A nanobody against a Deinococcus N-acetyltransferase, one mutation at a time

A glutamate on a helix, with phenylalanines close by and a lysine one turn away, is the most distinctive feature of this site on an N-acetyltransferase from Deinococcus. The nanobody studied here gathers much of its first loop, CDR1, around that acid, and lays its long third loop, CDR3, over the neighboring greasy and aromatic surface.

Target, N-acetyltransferase (possibly one domain of it): MIDLSMFDAFPILQTERLVLRDIRETDISDVFQLFSNPEVTRFHGTSTFMEEKQAAEFVNFVQSRYREKTGIRWAITLRDTGAFIGTVGMNSIIQHRTVIGYDLSEAHWGRGYMPEAVQAMLEYAFSVGLYRVQAMVIPGNQASVRVLEKLGFREEGLLRSWYHWEGRYWDMLSFSLLKPEFRPESRRFSGVQH

Starting nanobody, the first template: QVQLQESGGGLVQAGGSLRLSCAASGSDISIYAMGWYRQAPGKQRELVAHSSTDGSTDYADSVKGRFTISRDNAKNTVYLQMNSLKPEDTAVYYCNAINRFTPDLIGRYWGQGTQVTVSS

Modelled complex:
């Protein structure tokens, strides 16, 4: 049974360097900067944003899914500056399982921010009663694969022609992580930090 | 988020024409892929016509050359012009909007449908 109290008050999560908070109308410009960069959208299989109204619609959609209790998405912000650098979320919550997604601004790649953010989201997800977390990755997105492998996800297989967008069919690699397989940050460092 | 309302359905004789409208509210249709689907009694819902965000269109083989999907962005409305109607076109017609924000975040919205009945 999933604890749905997450939909009563937005769960703000904190890490060593990050604050994961609700996405707000004041983020629209930063969301546009994120998804108007073709390097960020290269492996999305979606259209690069051309107009700020696309970012406004993204913010509205994410907020509506939270209100409808069907999904939750965090803004990833730097603790020390408050700067918006990406998003991470649970895009469907069905019984015991969820599908996650994440994006990071190009300027912040290669610094371990995405594994740090996803780790915090996973700790939260398993604490509220989820058992299975799934992620799907377009083949060739090695950065995403490395994040998932670092966090202990297991590759389950190739979903052939799973996704269709802009006249192209896309294969997807399916990854999963089960609650018993998850290593919370404290467990990962328990010999040092306890 | 986006709400869709179909209109323009009704009874029409075979060989006739009908224009369906899908008025959108709550969001701008320019950021959605838009489509028309239909469902005849006892059948599965099927795609009839599709308009991508880049303006390209596609049609089911059964309606090619007879049906045309179009947009009026100023009126926030999508149309289906149906010509040379046949009894086989009898169905409830549904408007659909899709926005794929990321591969894992897809907004899909339906209207309530409008009945089209083609008499022989």

Every structure and every binding outcome described here is computed; none has been measured. Residues are numbered sequentially along each chain.

The glutamate is the target's E57. In the starting model, the binder's S27 and Y32 hydrogen-bond to it, while D28 forms a salt bridge with the target's K53. In CDR3, F101 and L105 pack against the target's F58 and F61, and R100 lies against Y163 and W165. Each variant below is compared with the template of the moment, which changes only when a variant is predicted to improve on it.

The first variant carries I31L in CDR1 and D104G in CDR3. It is predicted to bind more tightly, and becomes the template. L31 keeps the contacts of I31, with the target's K53, Q54 and E57. D104 had a salt bridge with the target's R73 and hydrogen bonds to N91 and the backbone of G101; G104 has only slight contact with N91 and Y163. R100 gains a hydrogen bond to the backbone of the target's H164, but the contacts alone do not explain why losing so much at 104 costs nothing, and the two mutations are not separated.

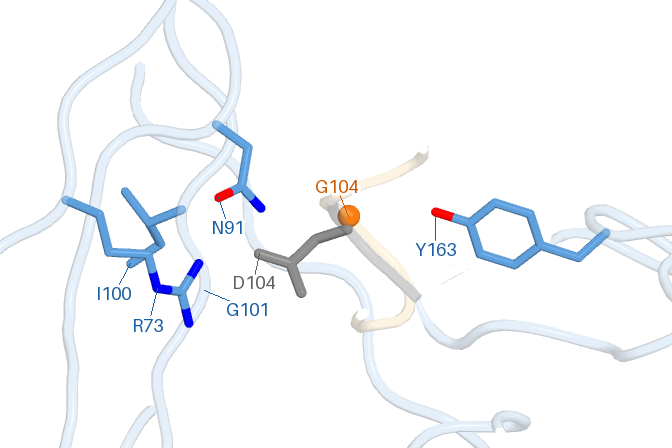
Close-up of D104G, with the old side chain in gray, the new one in orange and target residues, including R73, N91 and G101, in blue. In every panel, a dashed line is a polar contact in that particular model; some don't hold up in repeat predictions, and the text doesn't count them.

Next comes P103V, in the middle of CDR3. This variant comes out ahead in the prediction and is the new template. P103 packed on the target's H44 and Y163, and its backbone hydrogen-bonded to Y163. V103 gives up that hydrogen bond, keeps the packing and adds M172. A plausible reason is that valine, also nonpolar, gains more from the greasy methionine than the lost bond was worth.

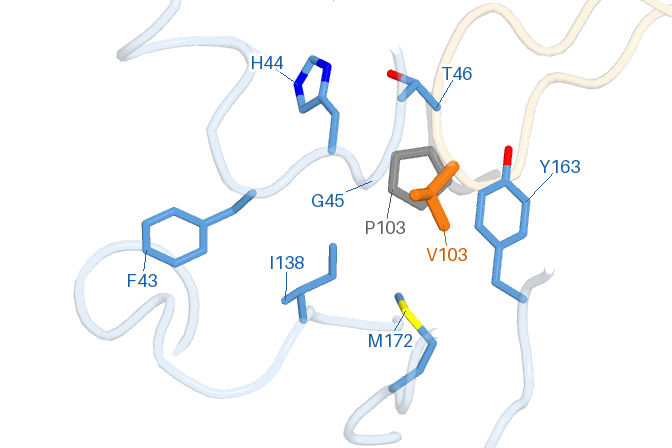
Close-up of P103V beside the target's H44, Y163 and M172.

L105V shortens a CDR3 side chain by one carbon. The mutation is predicted to diminish binding greatly, so the template stays. L105 packs on the target's F58, F61, R73 and N91; V105 keeps only the two phenylalanines. The smaller side chain probably fills the site less well. The change is also felt in CDR1, where S30 loses its hydrogen bond to K53 and L31 its packing on E57.

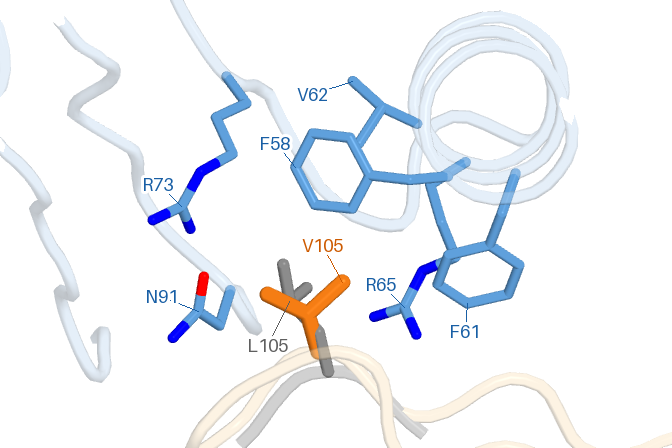
Close-up of L105V among the target's F58, F61, R73 and N91.

The next variant joins F101Y to G104K, both in CDR3. It is predicted to bind far more weakly, and the template is kept. F101 packs on the target's E57, F58 and F61, while G104 has little contact. With both mutations, the model no longer settles on a trustworthy placement, so no new contacts can be read. One possible cause is that tyrosine's hydroxyl puts a polar group where the template has only a greasy ring, but the lysine may be as much to blame.

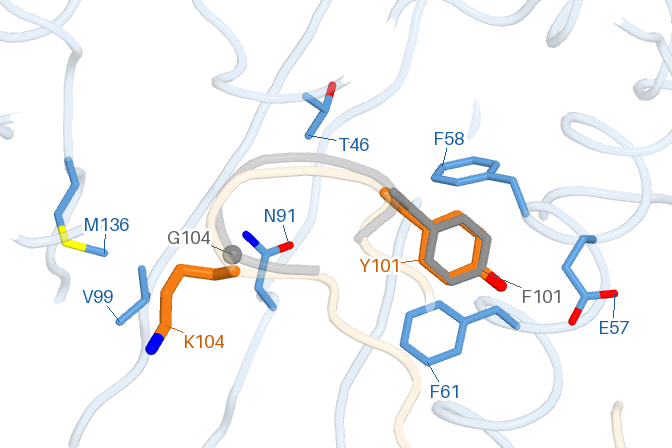
Close-up of F101Y and G104K near the target's E57, F58, F61 and N91.

T102Y puts a large aromatic side chain in place of a small one in CDR3. It falls far behind in the prediction, leaving the template unchanged. T102 packs on the target's F35. Y102 instead packs on H44 and R73 and hydrogen-bonds to R73, yet V103 loses its packing on H44 and L105 its packing on R73. The bulky ring seems to win its contacts at its neighbors' expense.

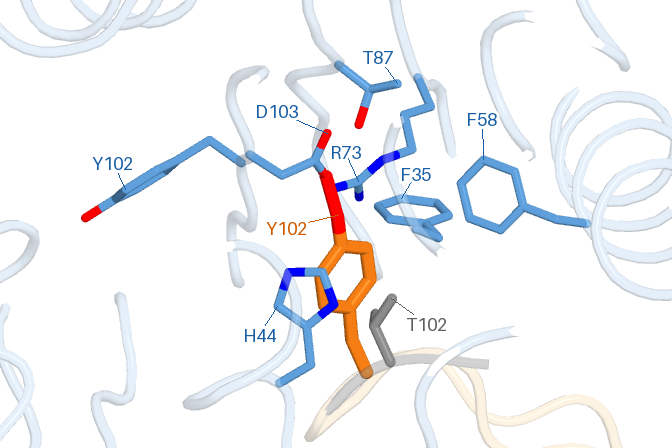
Close-up of T102Y near the target's F35, H44 and R73.

G104D restores the aspartate of the starting design, now in the company of L31 and V103. Predicted binding is about the same, and the template stays. D104 recovers hydrogen bonds to the target's N91 and the backbone of G101, though not the salt bridge with R73. Elsewhere, A33 and I98 now pack on the target's W165, while R100 loses its hydrogen bond to the backbone of H164. Gains and losses may roughly cancel.

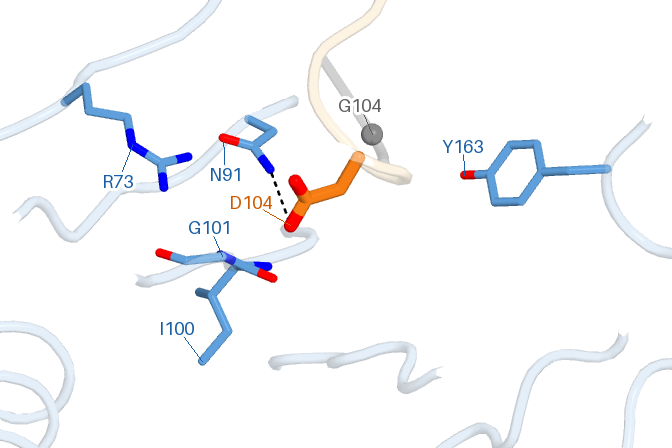
Close-up of G104D near the target's R73, N91 and G101.

G107F fills a glycine position late in CDR3. It is predicted to weaken binding severely, and the template does not change. G107 only grazes the target's F61, and with phenylalanine there the model gives no dependable placement. The likeliest reason is size: a position occupied by glycine may have no room for a large ring.

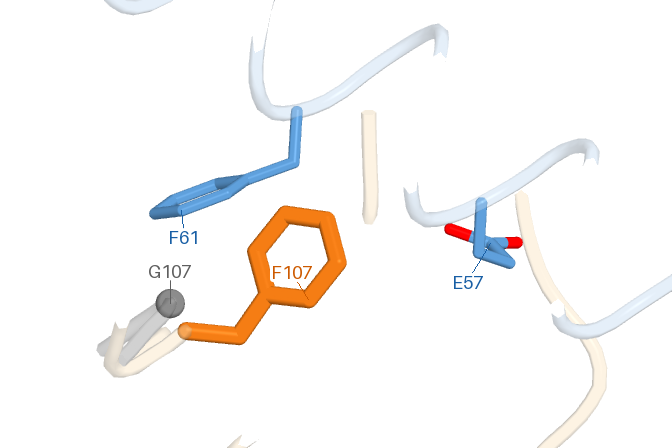
Close-up of G107F near the target's E57 and F61.

R100I exchanges a long, positively charged CDR3 side chain for a greasy one. The prediction puts it far behind the template, which is retained. R100 hydrogen-bonds to the backbone of the target's H164 and packs on W165. I100 does neither; the nanobody sits differently, with this residue against N91. Isoleucine's side chain cannot hydrogen-bond, which may be why the original placement is not held.

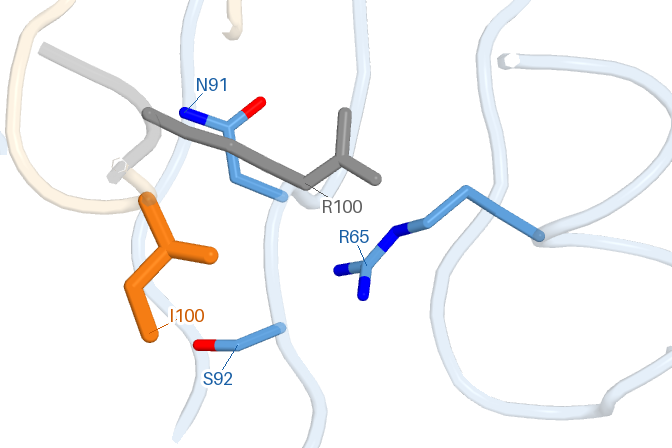
Close-up of R100I, the old binder laid onto the new pose, with the target's R65, N91 and S92.

S27V in CDR1 is paired with T102S in CDR3. Together they leave predicted binding about level, and the template remains. S27 hydrogen-bonds to the target's E57, whereas V27 only brushes it. T102 packs on F35, whereas S102 lies lightly near H44, T46 and Y163. Either these contacts matter little to the prediction or one mutation offsets the other; the pair cannot say which.

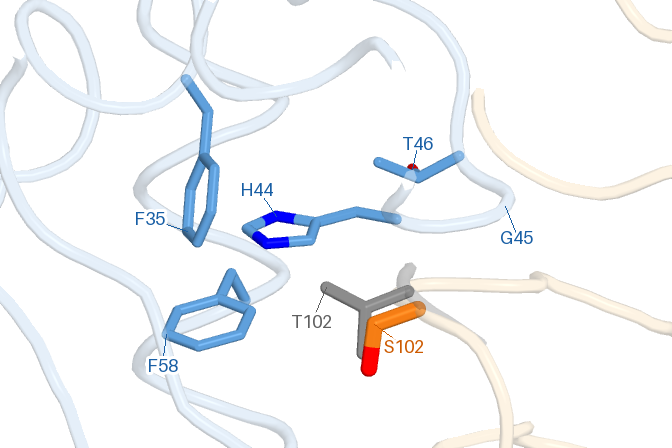
Close-up of T102S near the target's F35, H44 and T46.

S27N keeps a polar side chain at the same CDR1 position but makes it larger. It is predicted to bind more weakly, and is not carried forward. N27 still hydrogen-bonds to the target's E57, so that bond does not explain the result. Y32, however, loses its packing on E57, and the binder's D54 comes near the target's E166, another negative charge. The larger asparagine may crowd the tyrosine.

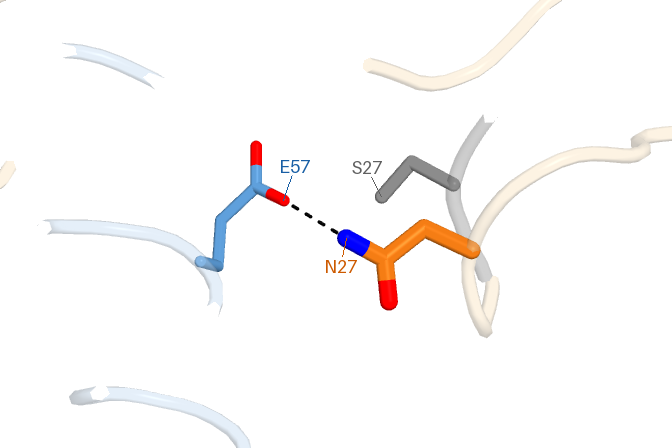
Close-up of S27N beside the target's E57.

Y32V in CDR1 and F101L in CDR3 each replace an aromatic ring with a smaller greasy side chain. This variant is predicted to bind far more weakly, so the template holds. Y32 hydrogen-bonds to and packs on the target's E57, and F101 packs on E57, F58 and F61. Without the two rings, no reliable placement emerges. Lost aromatic surface is a reasonable suspect, though the blame cannot be divided.

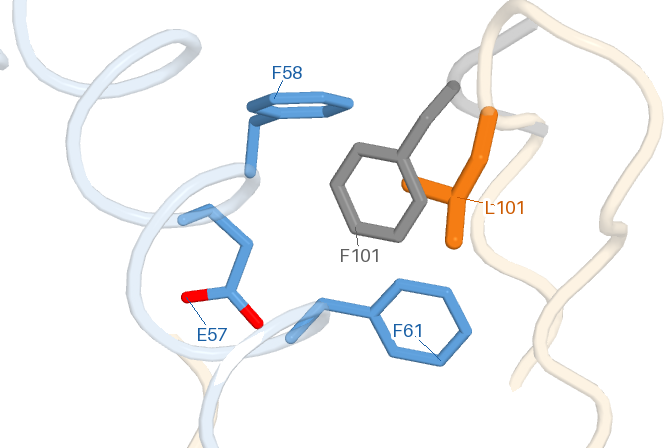
Close-up of F101L, laid onto the earlier design's pose, near the target's E57, F58 and F61.

I98E and G107A alter the two ends of CDR3. The pair is predicted to boost binding, and becomes the template. I98 had no lasting contact with the target; E98 packs on W165. A107 packs on F61, which G107 only grazed. F101 also reaches the target's F49, and A33 packs on W165. Alanine's small methyl group may add contact without needing much room, but the two mutations were not tested apart.

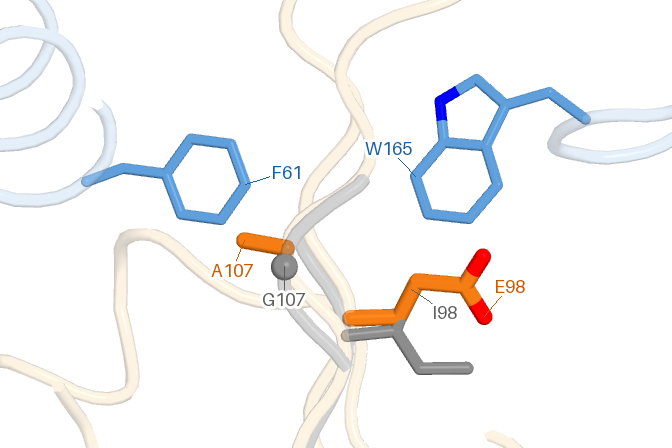
Close-up of I98E and G107A near the target's W165 and F61.

L31D in CDR1 is combined with T102L in CDR3. The variant drops far behind in the prediction, and the template stands. L31 packs on the target's K53 and E57. D31 gains a salt bridge with K53 but sits close to E57, and repulsion between the two negative charges may outweigh the attraction. L102 packs on F35, H44 and F58, but V103 loses a backbone hydrogen bond with H44 and L105 its packing on R73. Either mutation could be responsible.

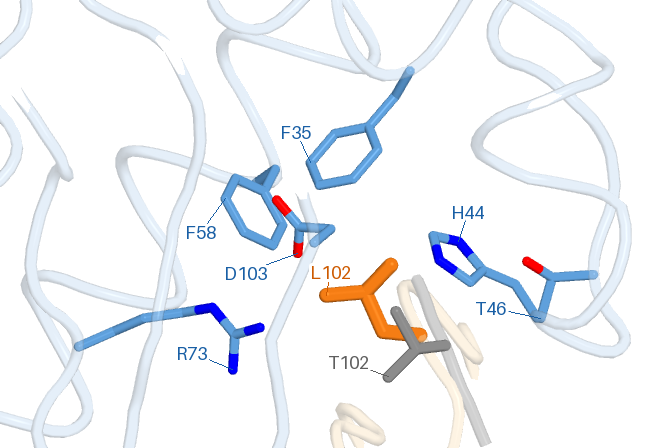
Close-up of T102L near the target's F35, H44, F58 and R73.

Y32R and T102M again touch CDR1 and CDR3 together. Predicted binding is much weaker, and the template is kept. R32 forms a salt bridge with the target's E57, replacing the hydrogen bond and packing of Y32. M102 packs on F35, H44 and R73. Meanwhile S30 loses its hydrogen bond to K53, and L31 its packing on K53 and E57. A matching charge at 32 apparently does not make up for these losses, whichever mutation causes them.

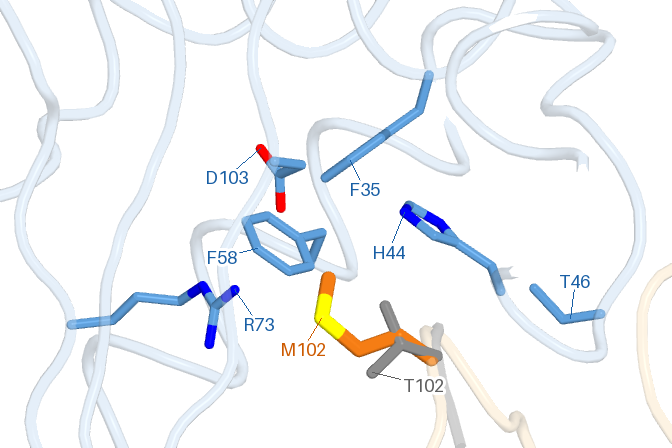
Close-up of T102M near the target's F35, H44 and R73.

F101L and L105I both reshape the greasy part of CDR3. They are predicted to diminish binding greatly, and the template is unchanged. F101 packs on the target's F49, E57, F58 and F61; L105 packs on F58, F61, R73 and N91. The variant has no placement firm enough to describe. Leucine lacks the flat ring of phenylalanine, and isoleucine has a different shape from leucine, so either could spoil the fit.

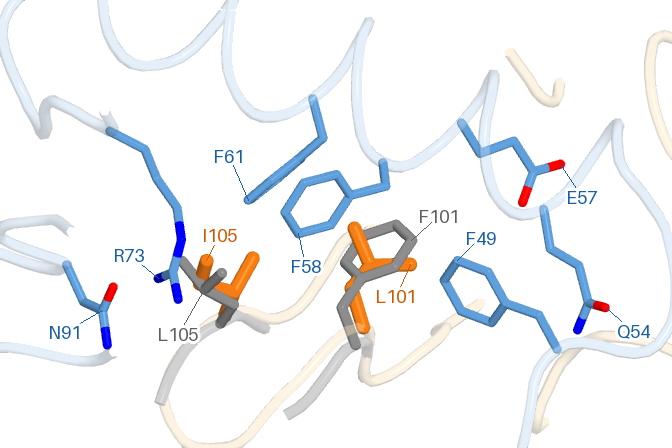
Close-up of F101L and L105I near the target's F49, F58, F61 and R73.

F101K and G104A are tried together in CDR3. This variant is predicted to bind far more weakly, and the template stays. F101 lies among the target's phenylalanines, and the backbone of G104 hydrogen-bonds to N91. Again the model finds no convincing placement. A charged lysine is poorly suited to greasy surroundings, which probably contributes, but the effect of G104A remains unknown.

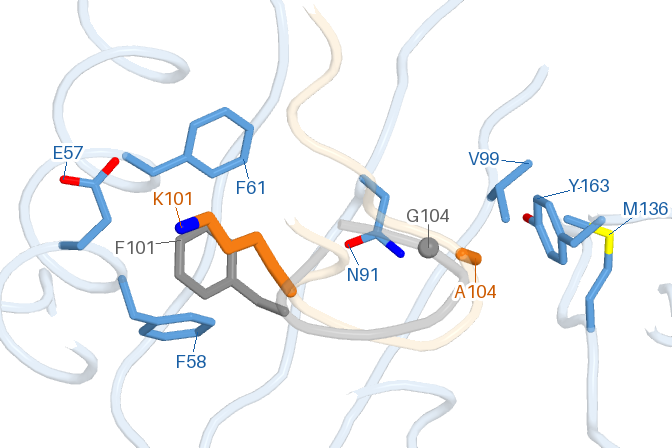
Close-up of F101K and G104A near the target's E57, F58, F61 and N91.

Y32L in CDR1 is joined by Y109W at the far end of CDR3. The variant lands far behind in the prediction, and the template is retained. Y32 hydrogen-bonds to and packs on the target's E57; L32 has no lasting contact. Y109 merely grazes F61, and W109 does no better. S30 also loses its hydrogen bond to K53, and A33 its packing on W165. Leucine has no polar group to offer E57, a likely part of the loss.

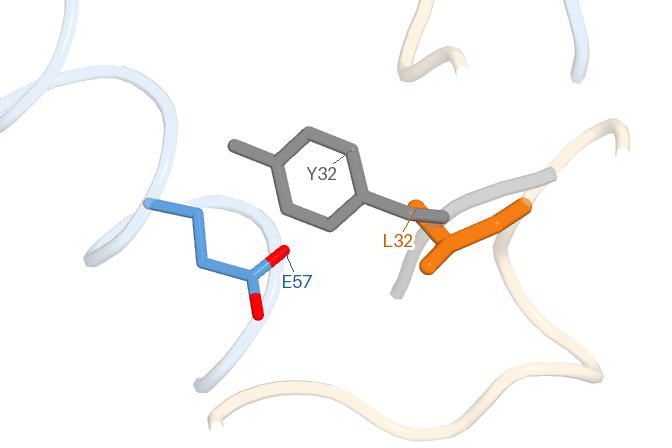
Close-up of Y32L beside the target's E57.

The best design overall is therefore the template that gained I98E and G107A, on top of I31L, D104G and P103V. It is predicted to bind far more tightly than the starting nanobody, through an interface modelled with moderate confidence.

Final nanobody: QVQLQESGGGLVQAGGSLRLSCAASGSDISLYAMGWYRQAPGKQRELVAHSSTDGSTDYADSVKGRFTISRDNAKNTVYLQMNSLKPEDTAVYYCNAENRFTVGLIARYWGQGTQVTVSS

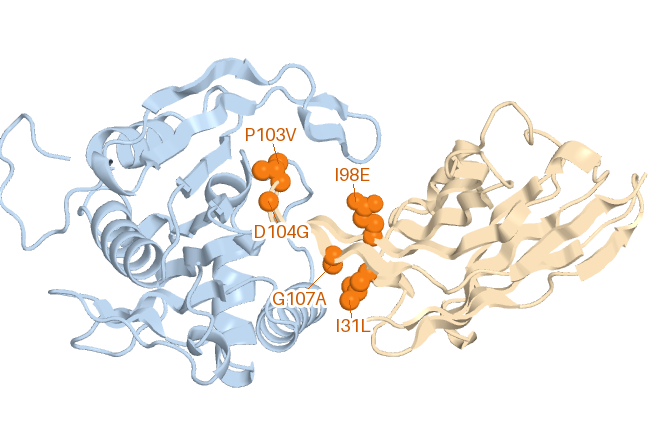
The whole final complex, with the target in pale blue, the binder in pale orange and the side chains that differ from the start as orange spheres.

What does this target want from a binder? The predictions favor a greasy, well-filled center in CDR3. Leucine at 105 is the best supported choice, since valine alone costs a great deal there. Phenylalanine at 101 suits the target's F49, F58 and F61; tyrosine, leucine and lysine all coincided with large predicted losses, though always alongside another mutation. Arginine at 100 is favored for its hold on H164 and W165, and valine at 103 for its packing near Y163 and M172.

Around E57, the predictions favor tyrosine at 32, which both hydrogen-bonds and packs; valine, arginine and leucine all fared far worse, again in company. A greasy residue at 31 looks safer than an acid. At 27, serine is preferable to asparagine, yet its hydrogen bond may be dispensable.

Other positions call for restraint. At 102, a small side chain is favored: tyrosine alone is strongly disfavored, while leucine and methionine failed in the prediction only in pairs. At 107, alanine came with a gain and phenylalanine with a large loss. At 104, glycine and aspartate are about equal, so added hydrogen bonds do not guarantee tighter predicted binding. Glutamate at 98 is promising, but its share of the gain is unproven. Above all, avoid bulk where the loop is tight, and negative charge beside E57.